Target, the HTH-type transcriptional regulator SarZ from Vagococcus: MTMEEEVKQISSFIRIFSSYLNSLEKKMANEMLTFNEIRVMLELHDNEQLSAKDIEQRLDFDKSYMSRILKNLSEMGYISKDQSSEDKRLFHLSLTKEGKELSQSLYEQYLDILEDEIEDLSAAEKNQLLKAIRFVERHYDELDEHVAENDTND

Starting minibinder, 92 residues: DDFEDDFRRRFRGGDFPRFLRILRYLLIFFQLEENGIDPDDPSDEDYRRFARQISRLDPRELILLAAKKISKNGEFLIIFILALSYFFLSPA

Structure prediction before any mutation:
Amino acid sequence: MTMEEEVKQISSFIRIFSSYLNSLEKKMANEMLTFNEIRVMLELHDNEQLSAKDIEQRLDFDKSYMSRILKNLSEMGYISKDQSSEDKRLFHLSLTKEGKELSQSLYEQYLDILEDEIEDLSAAEKNQLLKAIRFVERHYDELDEHVAENDTND
Amino acid sequence: DDFEDDFRRRFRGGDFPRFLRILRYLLIFFQLEENGIDPDDPSDEDYRRFARQISRLDPRELILLAAKKISKNGEFLIIFILALSYFFLSPA
Repeated sequence: MTMEEEVKQISSFIRIFSSYLNSLEKKMANEMLTFNEIRVMLELHDNEQLSAKDIEQRLDFDKSYMSRILKNLSEMGYISKDQSSEDKRLFHLSLTKEGKELSQSLYEQYLDILEDEIEDLSAAEKNQLLKAIRFVERHYDELDEHVAENDTND
Repeated sequence: DDFEDDFRRRFRGGDFPRFLRILRYLLIFFQLEENGIDPDDPSDEDYRRFARQISRLDPRELILLAAKKISKNGEFLIIFILALSYFFLSPA
């Protein structure tokens, strides 16, 4: 395979993945939230207490962009700042009751979209997808012991 | 790298490192399967062997390996896309 053919294959794969994510954005987006606001909501749904810096690092958003997202979500009543019980100078972000209800609904919307998309897969493809997801879930939680340490160590 | 810049124009912030991280585990999964090893119960030695092989690949090599697997088995495309997107939206 030539270098030119390799570049085309790489570009095609990235384009297909990007196009799929844009399709998800259109299906999940509502008039109130952007896709990146949805992603912040889902981070807080999965992690009960995170600082703004924690979310910045997870999503790699710059500080000013993150601040605008958090302000908008706060003004909509979906997040609140809670003072840390261990360090009163620190504030954690958490979902309000309304925020938890919305983030649960958004996650369920994604799962419904995924179910529709796997509906046309063969039984073998569905089984392979499930095995792939379980594999990543198992090793992602244990990554630092086996794979992440290897990625960072010689 | 032109492909890395192209990806960043389509995605925000740290999406590329997250994409690559998830892609590494998917490639380990497929390497185990192609070698007849059950990914649900690999020995520690088998897992580490293929994990090390994948961990040595730079981003270009990782994406190219995925593209090559898809070229050989077109059905892998939908598995890669759906699994990548699942973990992209549902960080563990």

The site was mostly helical, including target Ile10 to Leu21, the region around Arg39, and Tyr107 to Tyr140. All structures were generated by a model, and binding effects were predicted from them rather than measured. Below, mutated residues belong to the binder, and the partners they touched belong to the target. Each candidate was made from the reference, the best design up to then.

## Candidate 1

Loop Arg12 to Gly removed a side chain lying against target Phe61 and Tyr65, while Phe29 to Ile replaced a helix 2 ring touching Gln128, Lys131, Ala132 and Phe135. Predicted affinity was much lower. Gly12 only grazed the target and Ile29 lost Gln128, so reduced packing at either spot may have contributed.

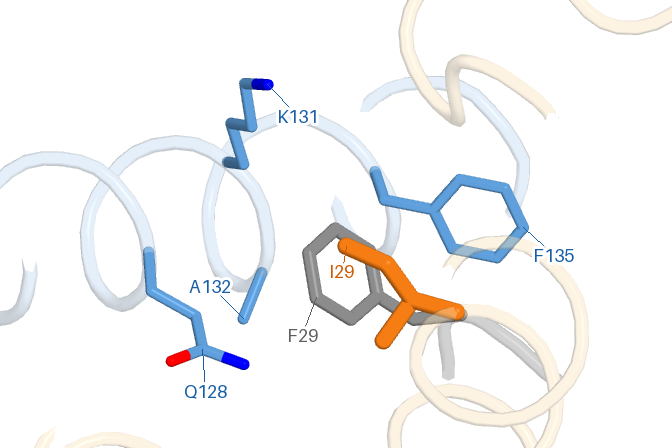
Binder Phe29 to Ile near target Gln128 and Phe135, with the old side chain gray, the new orange and target residues blue. Here and below, any dashes link polar atoms that lie close in one sampled model; the text goes by what most predictions agree on, which may be fewer bonds.

## Candidate 2

The mutations were Phe11 to Leu, Arg18 to Leu and Arg60 to Trp. Phe11 had covered target Phe17, Ser18 and Leu21, Arg18 had paired with Glu43, and Arg60 had touched Ile10. The set was predicted to be harmful. Trp60 added Val7, but Leu11 kept only Phe17 and the salt bridge vanished, probably outweighing that gain.

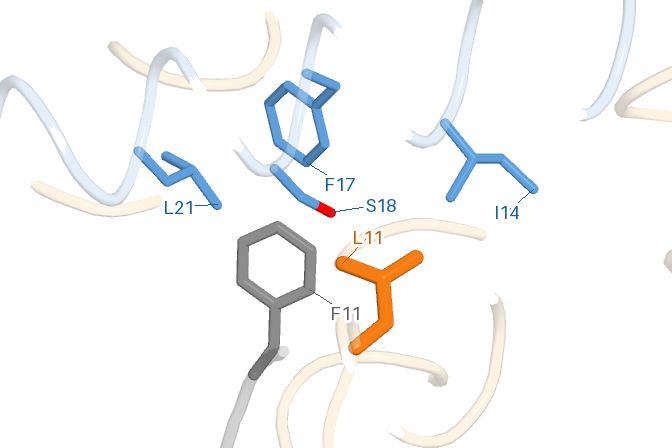
Binder Phe11 to Leu near target Phe17, Ser18 and Leu21.

## Candidate 3

Arg60 to Met sat against target Ile10, and Leu89 to Val against Phe35 and Tyr110. Predicted affinity hardly moved. Both nonpolar replacements kept those partners, which likely explained the tolerance.

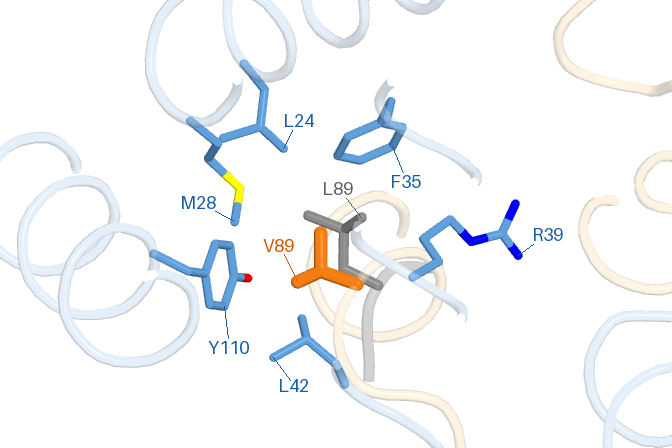
Binder Leu89 to Val near target Phe35 and Tyr110.

## Candidate 4

Arg12 to Glu reversed a charge beside target Phe61 and Tyr65, and Phe30 to Ile replaced a ring on Gln128. They were predicted to be harmless, though no better. Glu12 retained Tyr65 and Ile30 had no lasting partner, suggesting that neither the positive charge nor the ring was essential.

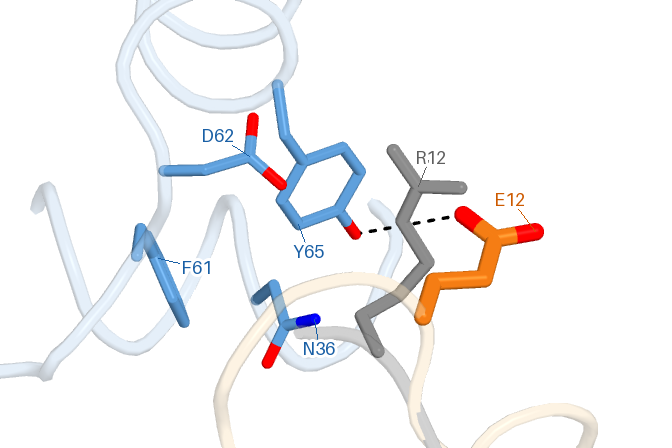
Binder Arg12 to Glu near target Phe61 and Tyr65.

## Candidate 5

Helix 2 received Arg21 to Phe, Tyr25 to Phe and Phe30 to Met. Arg21 and Tyr25 had shared target Tyr140, Tyr25 had also touched Val136, and Phe30 had met Gln128. Predicted affinity fell. Phe21 shifted to Glu142 and Leu143, and Phe25 to Phe135 and His139, perhaps a poor exchange for their former packing.

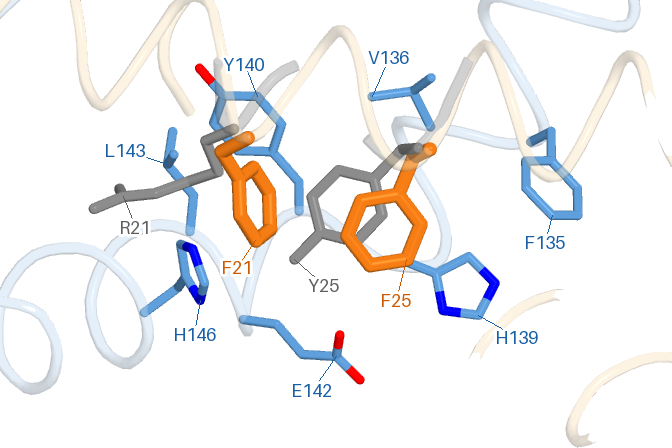
Binder Tyr25 to Phe and Arg21 to Phe near target His139, Tyr140 and Leu143.

## Candidate 6

Gly13 to Arg and Arg24 to Asn also lay in helix 2, where Gly13 had brushed target Leu59 and Asp60 and Arg24 had lacked a regular partner. The pair was predicted to be harmful. Neither new side chain held a contact, leaving the cause unclear.

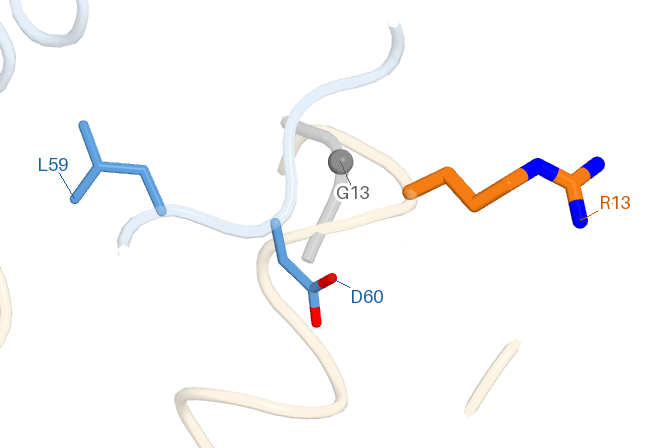
Binder Gly13 to Arg near target Leu59 and Asp60.

## Candidate 7

This candidate combined Arg10 to Gln, Arg12 to Phe and Leu82 to Phe. Arg10 had touched target Ser18, Arg12 had met Phe61 and Tyr65, and Leu82 in helix 5 had sat among Tyr20, Leu114 and Leu129. Predicted affinity was lower. Phe82 reached further, but Gln10 disengaged and Phe12 moved to Phe17. Those lost contacts or crowding by Phe82 could have been responsible.

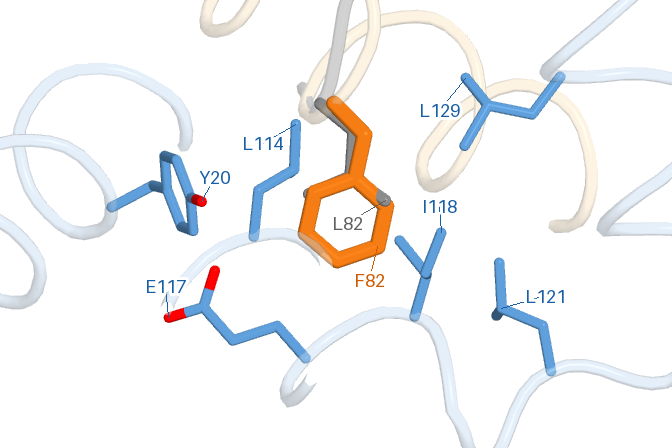
Binder Leu82 to Phe near target Tyr20, Leu114 and Leu129.

## Candidate 8

Arg21 to Lys, on target Tyr140, accompanied Leu82 to Val in the Tyr20, Leu114 and Leu129 pocket. Little changed in predicted affinity. Val82 touched only Ile118 and Leu129, while Lys21 added a hydrogen bond to the Tyr140 backbone, possibly compensating.

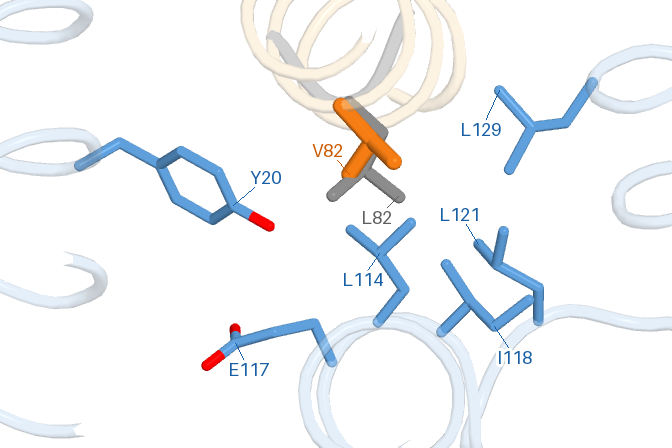
Binder Leu82 to Val near target Ile118 and Leu129.

## Candidate 9

Asp40 to Glu lengthened a loop residue paired with target Arg134 and Arg138, and Leu82 to Glu put an acid into the Tyr20 pocket. The combination was predicted to be harmless, without a gain. Glu40 kept the Arg134 salt bridge. Glu82 hydrogen-bonded to Tyr20 and still touched Leu114 and Leu129, which may have offset repulsion from Glu117.

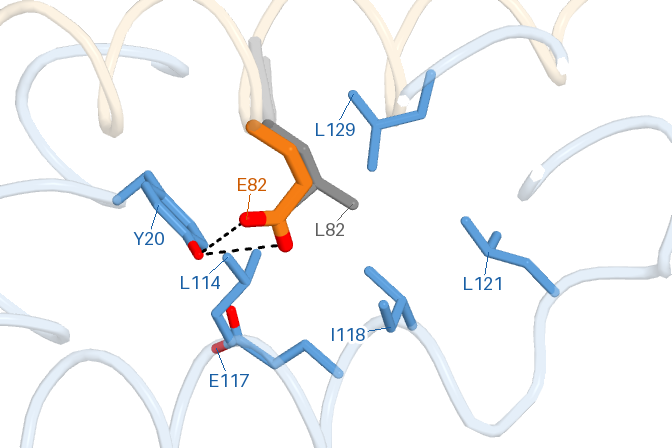
Binder Leu82 to Glu near target Tyr20 and Glu117.

## Candidate 10

Pro39 to Arg, Leu64 to Ala and Phe87 to Ala came together. Pro39 had rested on target Phe135, Leu64 on Glu6 and Ile10, and Phe87 on Ile133, Val136 and Glu137. Predicted affinity dropped. Ala64 kept its partners, but Ala87 scarcely reached Val136 and Arg39 approached Lys131. Lost hydrophobic burial and charge repulsion were both plausible costs.

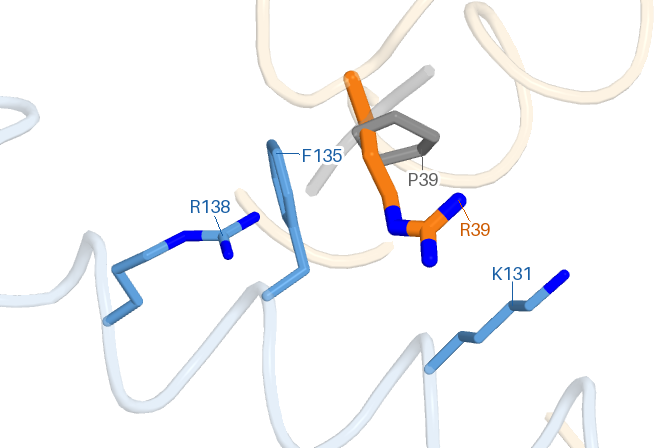
Binder Pro39 to Arg near target Lys131 and Phe135.

## Candidate 11

Phe29 to Tyr and Tyr47 to Ala changed two rings on target Phe135, while Asp40 to Pro replaced the partner of Arg134 and Arg138. Together they were predicted to be harmful. Pro40 met Phe135 but could form no salt bridges, Tyr29 lost Gln128, and Ala47 fell out of contact. Any of these could have mattered.

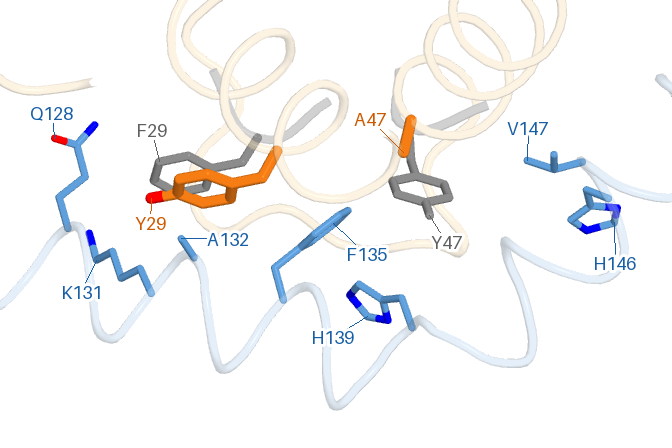
Binder Phe29 to Tyr and Tyr47 to Ala near target Phe135 and His139.

## Candidate 12

Arg10 to Asn, at target Ser18, joined Ala83 to Leu and Phe88 to Met in helix 5. Ala83 had skimmed Leu129 and Ile133, and Phe88 had lain against Phe17, Leu21 and Arg39. The result was lower predicted affinity. Asn10 hydrogen-bonded to Ser18 and Leu83 packed more fully, but Met88 nearly left the interface, perhaps the larger effect.

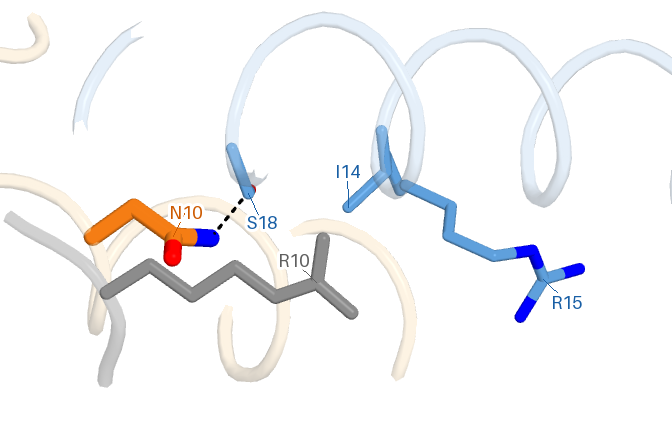
Binder Arg10 to Asn near target Ser18.

## Candidate 13

The starting design, still the reference, received Tyr25 to Asn and Ser90 to Leu. Tyr25 had leaned on target Val136 and Tyr140, while Ser90 in the terminal loop had only brushed Asp46 and Tyr107. Predicted affinity was much higher, and this became the reference. Asn25 touched Val136 and His139, and Leu90 settled against Tyr107 and Tyr110. Burying leucine against aromatic rings was a likely benefit, though neither mutation was tested alone.

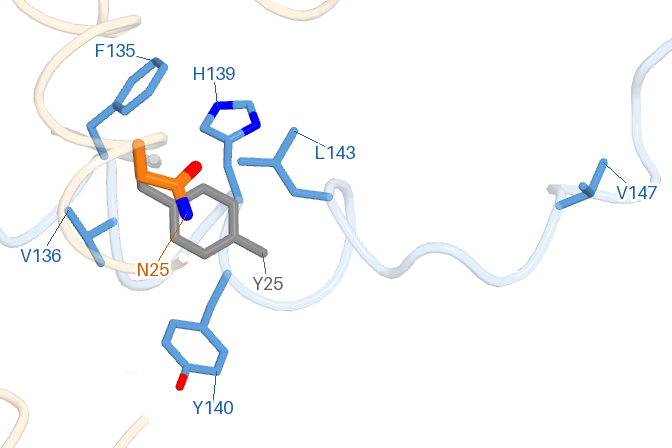
Binder Tyr25 to Asn near target Val136, His139 and Tyr140.

## Candidate 14

Asp6 to His altered a helix 1 residue hydrogen-bonded to target Ser11, and Leu90 to Glu replaced the leucine on Tyr107 and Tyr110. This pair was predicted to be very harmful and was not kept. His6 traded Ser11 for Ile14. Glu90 left the tyrosines and lay near Asp46, probably adding repulsion to lost packing.

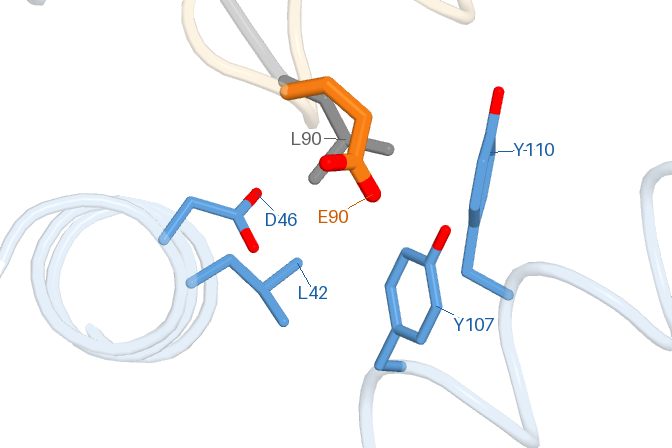
Binder Leu90 to Glu near target Asp46, Tyr107 and Tyr110.

## Candidate 15

The mutations were Ala67 to Ile in helix 4, Tyr86 to Lys in helix 5 and terminal Ala92 to Gln. Ala67 had touched target Gln9, Tyr86 had met Tyr110 and Ile133, and Ala92 had rested on Tyr140. The set was predicted to be helpful and was carried forward. Ile67 added Ile10 and Phe13, Lys86 kept Ile133 and formed a salt bridge with Glu137, and Gln92 only grazed Tyr140. The added packing, the charge pair or both may have driven the gain.

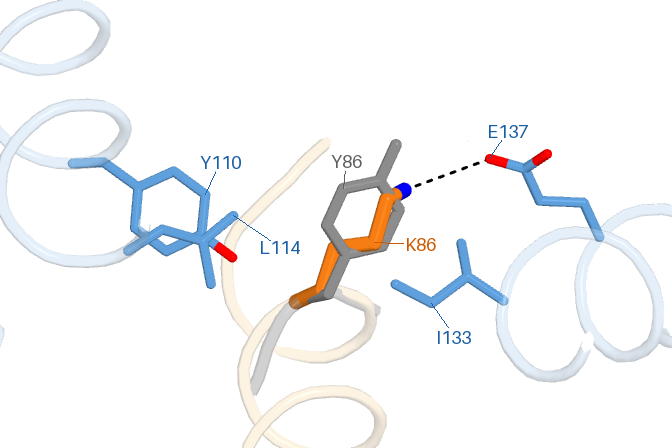
Binder Tyr86 to Lys near target Ile133 and Glu137.

## Final design

Candidate 15 was the best overall, with much higher predicted affinity than the start. It carried Tyr25 to Asn, Ala67 to Ile, Tyr86 to Lys, Ser90 to Leu and Ala92 to Gln.

Final sequence: DDFEDDFRRRFRGGDFPRFLRILRNLLIFFQLEENGIDPDDPSDEDYRRFARQISRLDPRELILLAIKKISKNGEFLIIFILALSKFFLLPQ

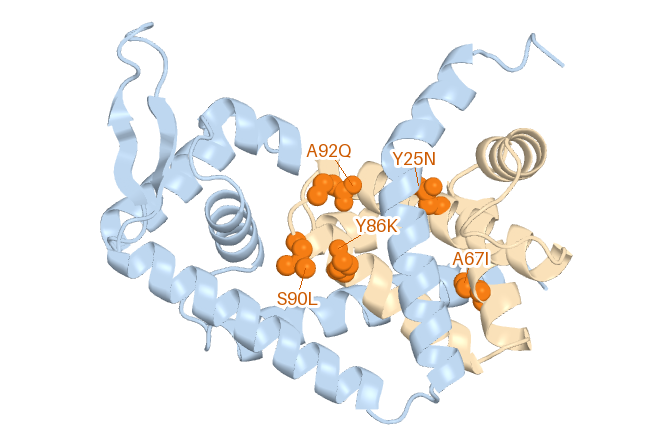
The final complex, with the target pale blue, the binder pale orange and mutated side chains as orange spheres.

Because mutations always came in groups, preferences at single positions remained inferences. The predictions favored aromatic binder residues at 11 and 88 against target Phe17, at 29 and 47 around Phe135, and at 87 against Ile133 and Val136. They also favored aliphatic side chains at 67 by target Ile10 and Phe13 and at 90 by Tyr107 and Tyr110, along with asparagine at 25, lysine at 86 facing Glu137, and an acid at 40 facing Arg134. Binder positions 30, 60, 82 and 89 tolerated some variation. The predictions argued against shrinking those aromatic anchors, or placing like charges together, as with an acid at 90 near target Asp46 or a base at 39 near target Lys131.